The target was a bacterial protein of the DUF4411 family, possibly a single domain of it. Its binding site comprised a short β-strand, flanking helices rich in nonpolar side chains, and adjoining loops.

Target sequence: MKVATLVAQAQGMKTGAMEEFLKGADPWLIAKALTSGATVVTHEVRNLDAKRKFIIPNLCEQLNVPYMNTFELLHHLNARFVLP

Starting minibinder, 68 residues: MKNFEIEILIKRLKKNIISFTIYYRGKVFRFIVRADSEEAGEEEEEFLEEEFESFDGKVRFIFEEEDD

Here is the predicted structure of the unmutated complex.
Amino acid sequence: MKVATLVAQAQGMKTGAMEEFLKGADPWLIAKALTSGATVVTHEVRNLDAKRKFIIPNLCEQLNVPYMNTFELLHHLNARFVLP
Amino acid sequence: MKNFEIEILIKRLKKNIISFTIYYRGKVFRFIVRADSEEAGEEEEEFLEEEFESFDGKVRFIFEEEDD
């Protein structure tokens, strides 16, 4: 339950942000990526000052889970599979 | 062995969460895509599949059901 512990220990968040985040699939998503060694692909943008809700990039950085957006994913794959 | 250079295992884990596992030259690349909605997830999956299909023509897709 590393994700839930990290969220419960967070400070400065808007009242109710933890409960809203824990109700959704995002904690499960991050935990799955952690245990499987996967990279998370998300359109959410890193924002260290986000206090209204927990966002995936911030949590991934705290847990050392790699993440990127869809554009970065395609660039990453083209660099590895297509480059002449 | 088969004539494919890239195998891509696609698995819908939840309505808005899709797993892509890519096998290329003995290496494994694992991605979990999070979309903002089920509809956005379908659009993301289709977009990525189209991009992979254009990739030198040697891609095999493997679709699996959710295992929850």

All structures and binding effects here were computed, not measured, and may be mistaken.

The binder's third strand paired with the target's strand, with binder Arg30, Ile32 and Arg34 making backbone hydrogen bonds to target Thr39 and Val41. The binder's first two strands reached target Trp28 and Phe81, while its helix lay along target Thr70, Leu73, Leu74 and Leu77. Each variant carried several binder mutations and was compared with its parent, the best design up to that point.

Variant 1 combined p.Ile32Leu, p.Val33Ile and p.Phe52Leu, and predicted affinity rose. On the third strand, binder Leu32 still lay among target Leu29, Lys32, Ala33 and Ala38, and the larger Ile33 stayed against target Val41. In the helix, Leu52 reached target Leu74 as well as Leu77. These conservative changes may have refined the nonpolar fit, and the variant became the parent.

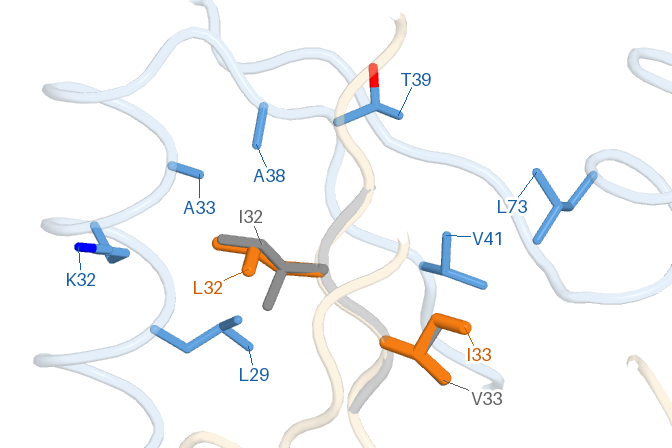
Binder p.Ile32Leu and p.Val33Ile near target Leu29, Ala38 and Val41, with old side chains gray, new ones orange and target residues blue. Throughout, dashed lines are the polar contacts of just the one model drawn; the discussion ignores those that don't recur across predictions.

Variant 2, with p.Lys14Arg, p.Tyr24Phe, p.Gly57Ile and p.Asp68Asn, was a better predicted binder. Binder Phe24 settled against target Phe81, which tyrosine had only grazed, and loop residue Ile57 joined it as binder Phe55 lost that contact. Arg14 remained on target Trp28, and position 68 had no lasting partner. Better burial of the target's Phe81 ring was a plausible cause. All four mutations were carried forward.

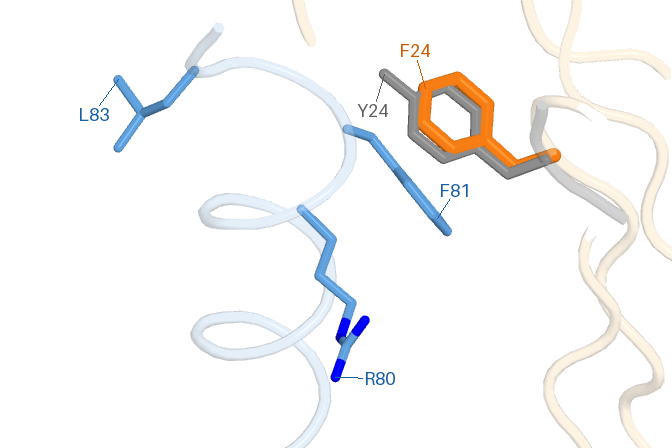
Binder p.Tyr24Phe beside target Arg80, Phe81 and Leu83.

In variant 3, p.Leu13Phe, p.Arg14Tyr, p.Phe24Tyr and p.Leu32Ser greatly reduced predicted binding. The complex could not be modelled reliably, so only the old contacts offered clues. Binder positions 13 and 14 had covered target Trp28, and position 24 target Phe81. A small, polar serine probably left the nonpolar site of binder Leu32 underfilled.

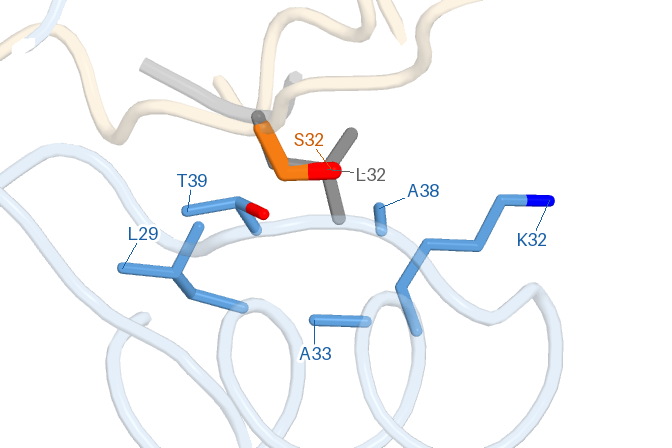
Binder p.Leu32Ser among target Leu29, Lys32, Ala33 and Ala38.

Variant 4 carried p.Phe24Tyr, p.Leu32Glu, p.Glu44Lys and p.Leu52Asn, and predicted affinity fell steeply. No dependable binding geometry emerged. Charged or polar groups replaced interface leucines, and burying such groups usually costs favorable interactions with water. The charge also reversed at binder Glu44, which had hydrogen-bonded to target His43 and Thr70.

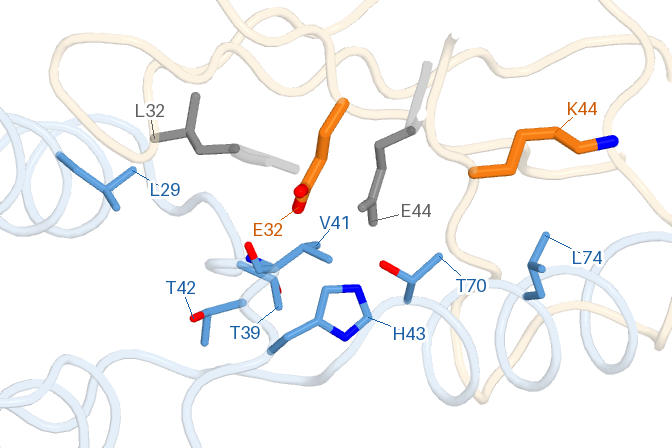
Binder p.Leu32Glu and p.Glu44Lys, superimposed on the parent's pose, near target Leu29, Thr39, His43 and Thr70.

Variant 5, bearing p.Phe24Met, p.Arg30Val and p.Phe47Ile, was a far poorer predicted binder. Its position on the target was uncertain. In the parent, Phe24 had met target Phe81, Arg30 had paired with target Thr39, and Phe47 had covered target Thr70, Phe71 and Leu74. Lost aromatic surface or a disturbed strand could have contributed.

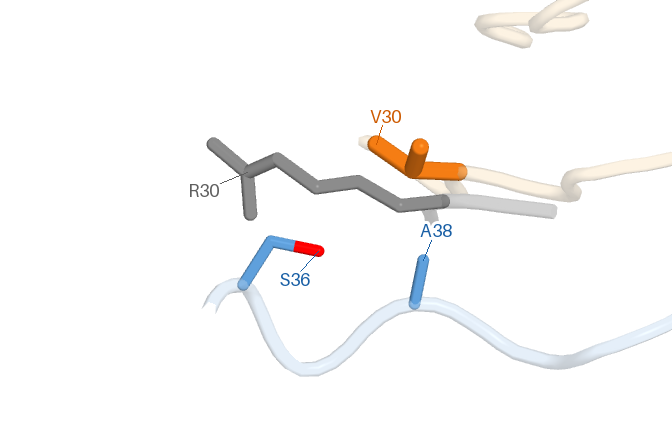
Binder p.Arg30Val next to target Ser36 and Ala38.

The mutations of variant 6, p.Ile6Val, p.Leu13Gly and p.Leu32Arg, were predicted to destabilize the complex severely. With no trustworthy model, the cause could only be inferred. The first two trimmed binder side chains that had touched target Phe81 and Trp28, and the third put a positive charge where leucine had lain beside target Lys32.

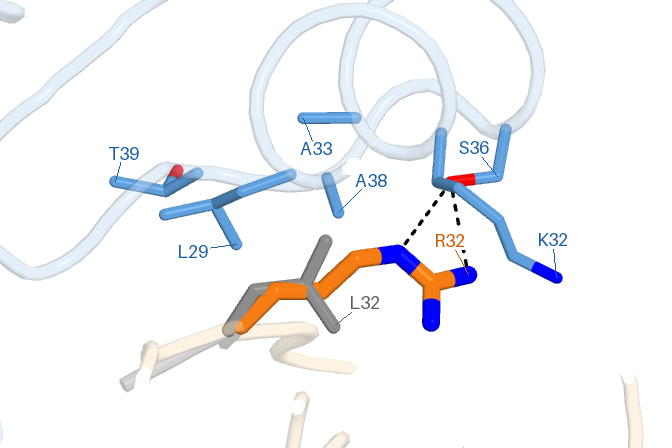
Binder p.Leu32Arg with target Leu29, Lys32, Ala33 and Ala38.

Variant 7 introduced p.Phe29Leu, p.Glu45Val, p.Glu49Ile and p.Glu51Lys, and predicted binding was improved. Binder Leu29 kept target Arg80 but gave up Phe81, and Lys51 lay on target Leu74 as glutamate had. Helix positions 45 and 49 had no persistent target partner before or after. The contacts did not explain the gain, though removing negative charge may have mattered. This variant became the parent.

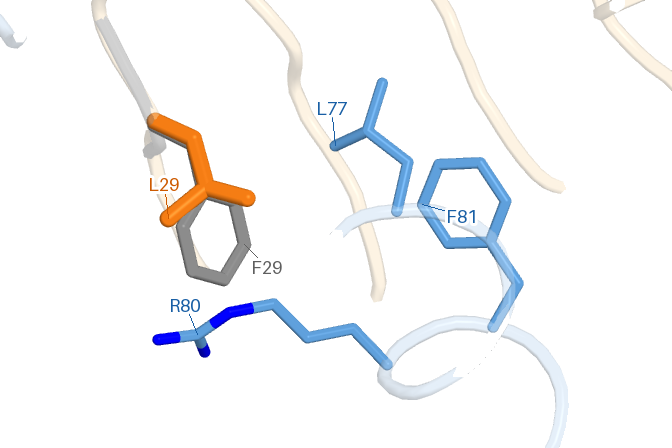
Binder p.Phe29Leu near target Leu77, Arg80 and Phe81.

With p.Arg30Lys, p.Leu32Ile and p.Glu44Trp in variant 8, predicted affinity fell sharply. Binder positions 30 and 32 kept their strand pairing, and Trp44 still hydrogen-bonded to target Thr70 while reaching Leu73. However, the unmutated binder Arg34 lost its backbone bond to target Val41 and its packing against target Leu29 and Ile56. The bulky tryptophan may have shifted that end of the interface, although it was not tested alone.

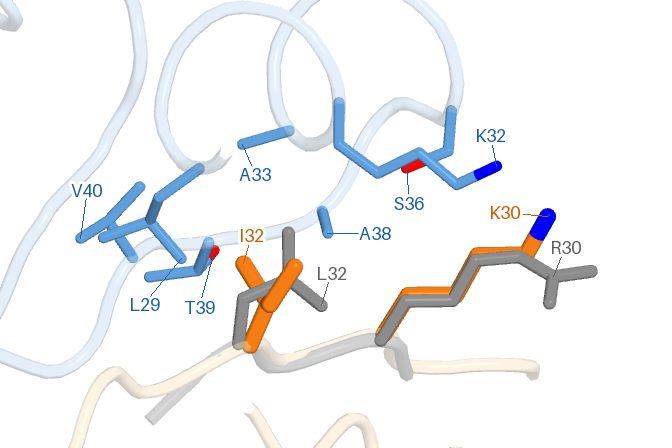
Binder p.Leu32Ile and p.Arg30Lys alongside target Leu29, Lys32, Ala38, Thr39 and Val40.

Variant 9 contained p.Arg14Val, p.Phe24Lys and p.Phe31Tyr, which together were expected to hurt binding. Binder Val14 still touched target Trp28. Lys24 and Tyr31 kept the old packing and added hydrogen bonds, to the target's Arg80 backbone and to His76 respectively. Those bonds perhaps failed to repay the cost of placing polar groups against nonpolar surface.

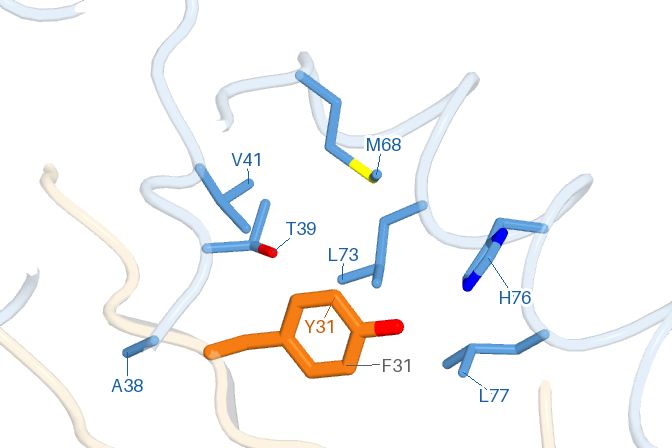
Binder p.Phe31Tyr among target Val41, Met68, Leu73, His76 and Leu77.

Variant 10, with p.Arg14Lys, p.Ile17Val, p.Leu32Ile and p.Ile57Gly, was a poorer predicted binder. The shorter binder Val17 no longer reached target Ala25, Ile32 lost target Leu29, and Gly57 had no side chain to offer target Phe81. Lys14 stayed on target Trp28. Three of these mutations restored starting residues, and thinner nonpolar packing was a likely explanation.

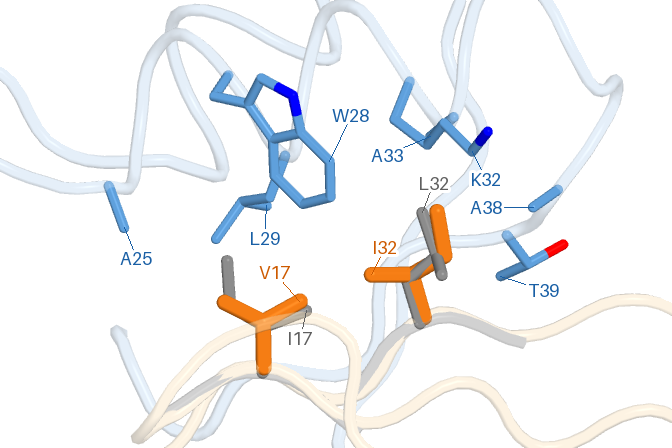
Binder p.Leu32Ile and p.Ile17Val near target Ala25, Trp28, Leu29 and Lys32.

In variant 11, p.Phe31Tyr, p.Arg34His, p.Lys51Ser and p.Phe55Leu strongly reduced predicted binding. Binder Arg34 had formed salt bridges with target Asp26 and Glu44, and the shorter, mostly neutral histidine replaced these with just a hydrogen bond to Asp26. Binder Leu55 lost target Leu77 and Phe81. Since positions 31 and 51 kept their partners, the contacts pointed toward positions 34 and 55.

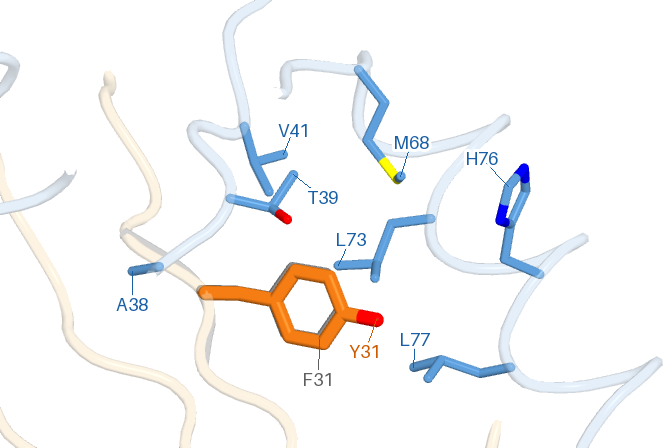
Binder p.Phe31Tyr with target Thr39, Val41, Met68, Leu73 and Leu77.

Variant 12 combined p.Phe31Tyr, p.Arg34His, p.Glu44Asp and p.Phe55Leu, and was a much poorer predicted binder. Binder His34 hydrogen-bonded to target Asp26 and Thr42, apparently a weak substitute for salt bridges. Tyr31 lost target Met68, and Leu55 lost target Leu77 and Asn78. The shorter binder Asp44 touched target Thr70 without hydrogen-bonding to it.

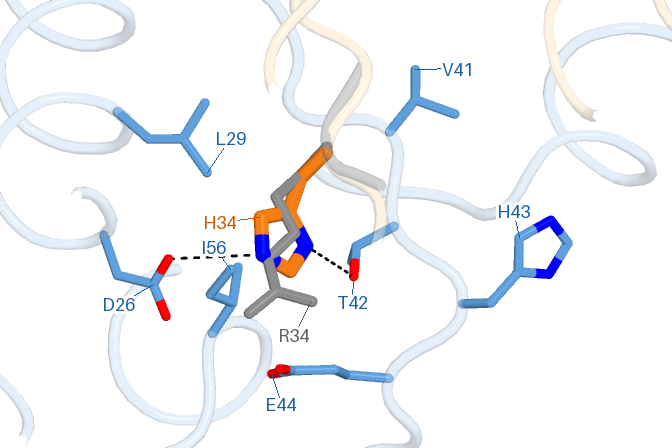
Binder p.Arg34His facing target Asp26, Thr42, Glu44 and Ile56.

Variant 13 carried p.Phe24Met, p.Leu29Ile, p.Leu52Phe and p.Phe55Tyr, and predicted affinity fell. Binder Met24 kept target Phe81 and, like Ile29, touched target Arg80. Phe52 traded target Leu74 for Leu77 and Phe81, while Tyr55 left target Leu77. The rings may have competed for the same surface, but the contacts gave no clear cause.

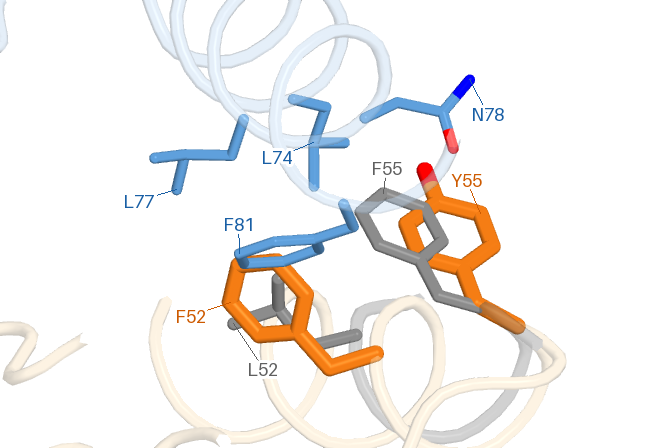
Binder p.Phe55Tyr and p.Leu52Phe beside target Leu74, Leu77, Asn78 and Phe81.

The mutations of variant 14, p.Ile17Ser, p.Arg25Ile, p.Phe31Tyr and p.Phe55Ser, were predicted to destabilize the complex greatly. Binder Ser17 only skimmed target Trp28 and Leu29, and Ser55 gave up target Leu77 and Phe81, probably leaving both nonpolar patches less covered. Tyr31 also lost target Leu77, and Arg34 its salt bridge to target Glu44. Binder position 25 had hardly engaged the target to begin with.

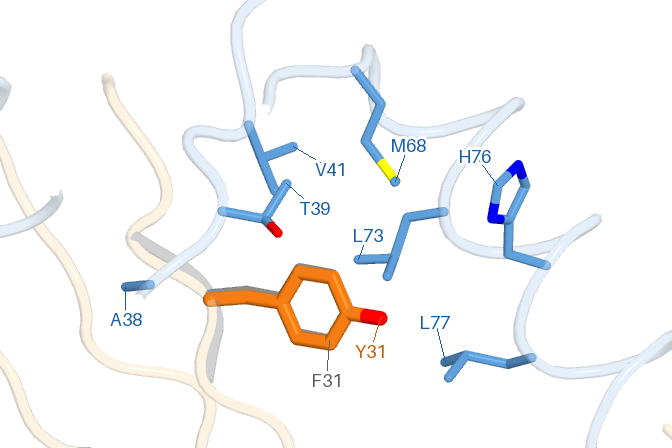
Binder p.Phe31Tyr near target Val41, Met68, Leu73 and Leu77.

For variant 15, with p.Arg25Tyr, p.Glu44Val and p.Phe55Gln, predicted binding was reduced. Binder Val44 touched target Thr70, but its side chain could not form a hydrogen bond. Gln55 hydrogen-bonded to target Asn78 yet lost the packing on Leu77 and Phe81, and Tyr25 found no lasting partner. Position 44 thus seemed suited to a polar group, and position 55 to a nonpolar ring.

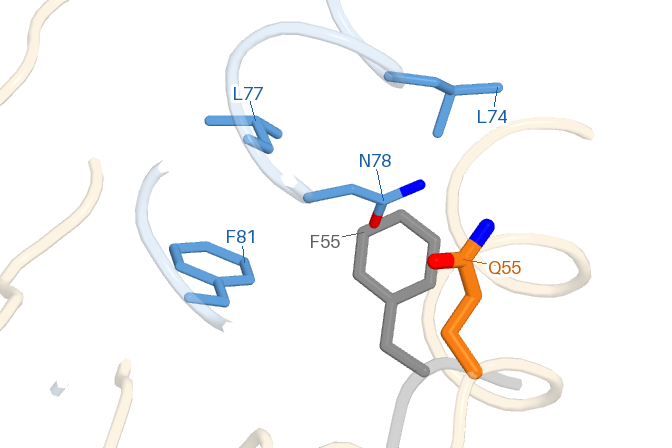
Binder p.Phe55Gln next to target Leu77, Asn78 and Phe81.

Variant 16 introduced p.Ile17His, p.Phe31Tyr, p.Phe47Met and p.Leu52Tyr, and predicted affinity fell markedly. Binder His17 and Leu13 both came away from target Trp28, and Arg34 lost its salt bridge to target Glu44. Met47 kept its partners, while Tyr52 moved to target Leu77 and Phe81. A new hydrogen bond from Tyr31 to target His76 apparently did not offset the losses.

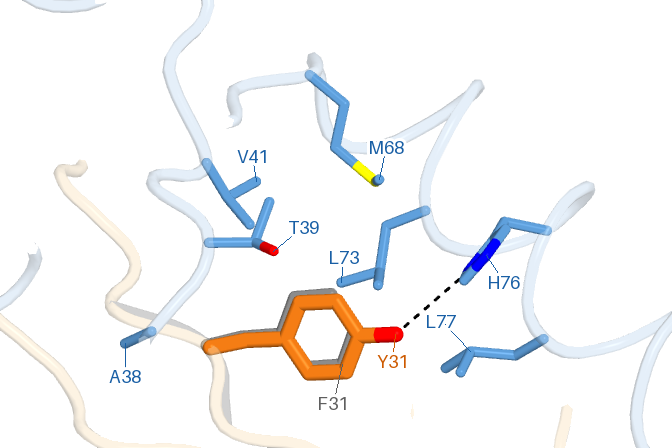
Binder p.Phe31Tyr beside target Met68, Leu73, His76 and Leu77.

In variant 17, p.Ile6Met, p.Ile33Leu, p.Phe47Ser and p.Ile57Phe were expected to hurt binding. Binder Met6 and Leu33 preserved the old contacts, and Phe57 added target Val82. Ser47, however, no longer reached target Thr70 or Leu74, and binder Glu44 lost its hydrogen bond to that threonine. A looser hold by the binder's helix was the likeliest reading.

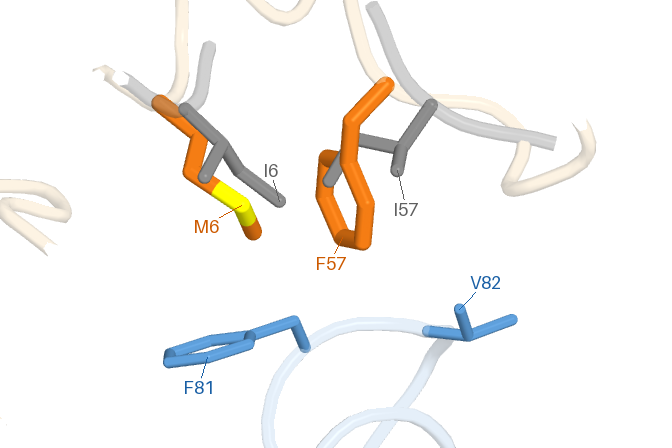
Binder p.Ile57Phe and p.Ile6Met with target Phe81 and Val82.

Variant 18, bearing p.Leu29Phe, p.Arg34His, p.Lys51Glu and p.Phe55Leu, was a far poorer predicted binder. Binder His34 again lacked the salt bridges, and Leu55 merely brushed target Asn78 and Val82. Phe29 lost target Arg80, while Glu51 stayed on target Leu74. A large loss therefore occurred even with binder Phe31 intact, but His34 and Leu55 always appeared together and their effects could not be separated.

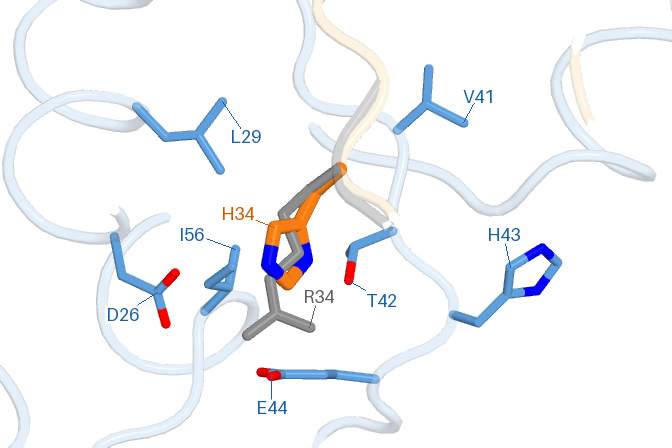
Binder p.Arg34His among target Asp26, Leu29, Glu44 and Ile56.

Variant 19 combined p.Leu13Ala, p.Phe31Val, p.Leu32Glu and p.Leu48Tyr, and predicted binding was drastically reduced. The binder could not be placed with any certainty. Smaller side chains at positions 13 and 31 probably sacrificed packing, glutamate brought charge to the nonpolar site of Leu32, and Tyr48 may have crowded target Thr70, Leu73 and Leu74.

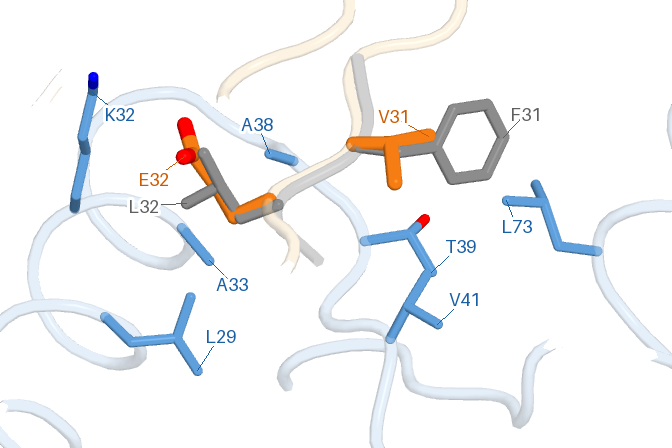
Binder p.Leu32Glu and p.Phe31Val near target Leu29, Ala38, Val41 and Leu73.

The best design overall was variant 7, a far better predicted binder than the start, with a confidently modelled interface. It retained p.Ile32Leu, p.Val33Ile and p.Phe52Leu from variant 1, and p.Lys14Arg, p.Tyr24Phe, p.Gly57Ile and p.Asp68Asn from variant 2. To these it added p.Phe29Leu, p.Glu45Val, p.Glu49Ile and p.Glu51Lys.

Final sequence: MKNFEIEILIKRLRKNIISFTIYFRGKVLRFLIRADSEEAGEEEVEFLIEKLESFDIKVRFIFEEEDN

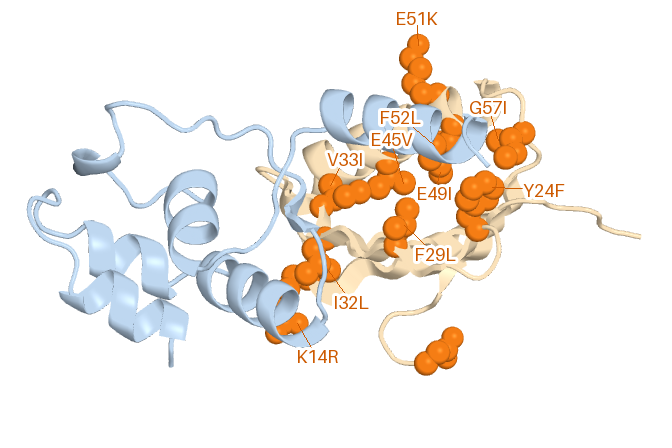
The whole final complex, with the target pale blue, the binder pale orange and side chains that differ from the start as orange spheres.

Although no mutation was tested alone, the predictions favored a binder strand paired with target Thr39 and Val41. That strand carried phenylalanine at 31, leucine at 32, an aliphatic residue at 33, and arginine at 34 to reach target Asp26 and Glu44. Around it they favored nonpolar cover: binder Leu13 and Ile17 on target Trp28; binder Ile6, Ile22, Phe24, Phe55 and Ile57 on target Phe81; and binder Phe47, Leu48 and Leu52 on target Leu74, with binder Glu44 hydrogen-bonded to target Thr70.

The predictions disfavored binders with polar or charged residues at 32, tyrosine at 31, histidine at 34, or replacements for Ile17, Glu44, Phe47 or Phe55. Variants that gained a hydrogen bond while giving up nonpolar packing or a salt bridge were consistently poorer predicted binders.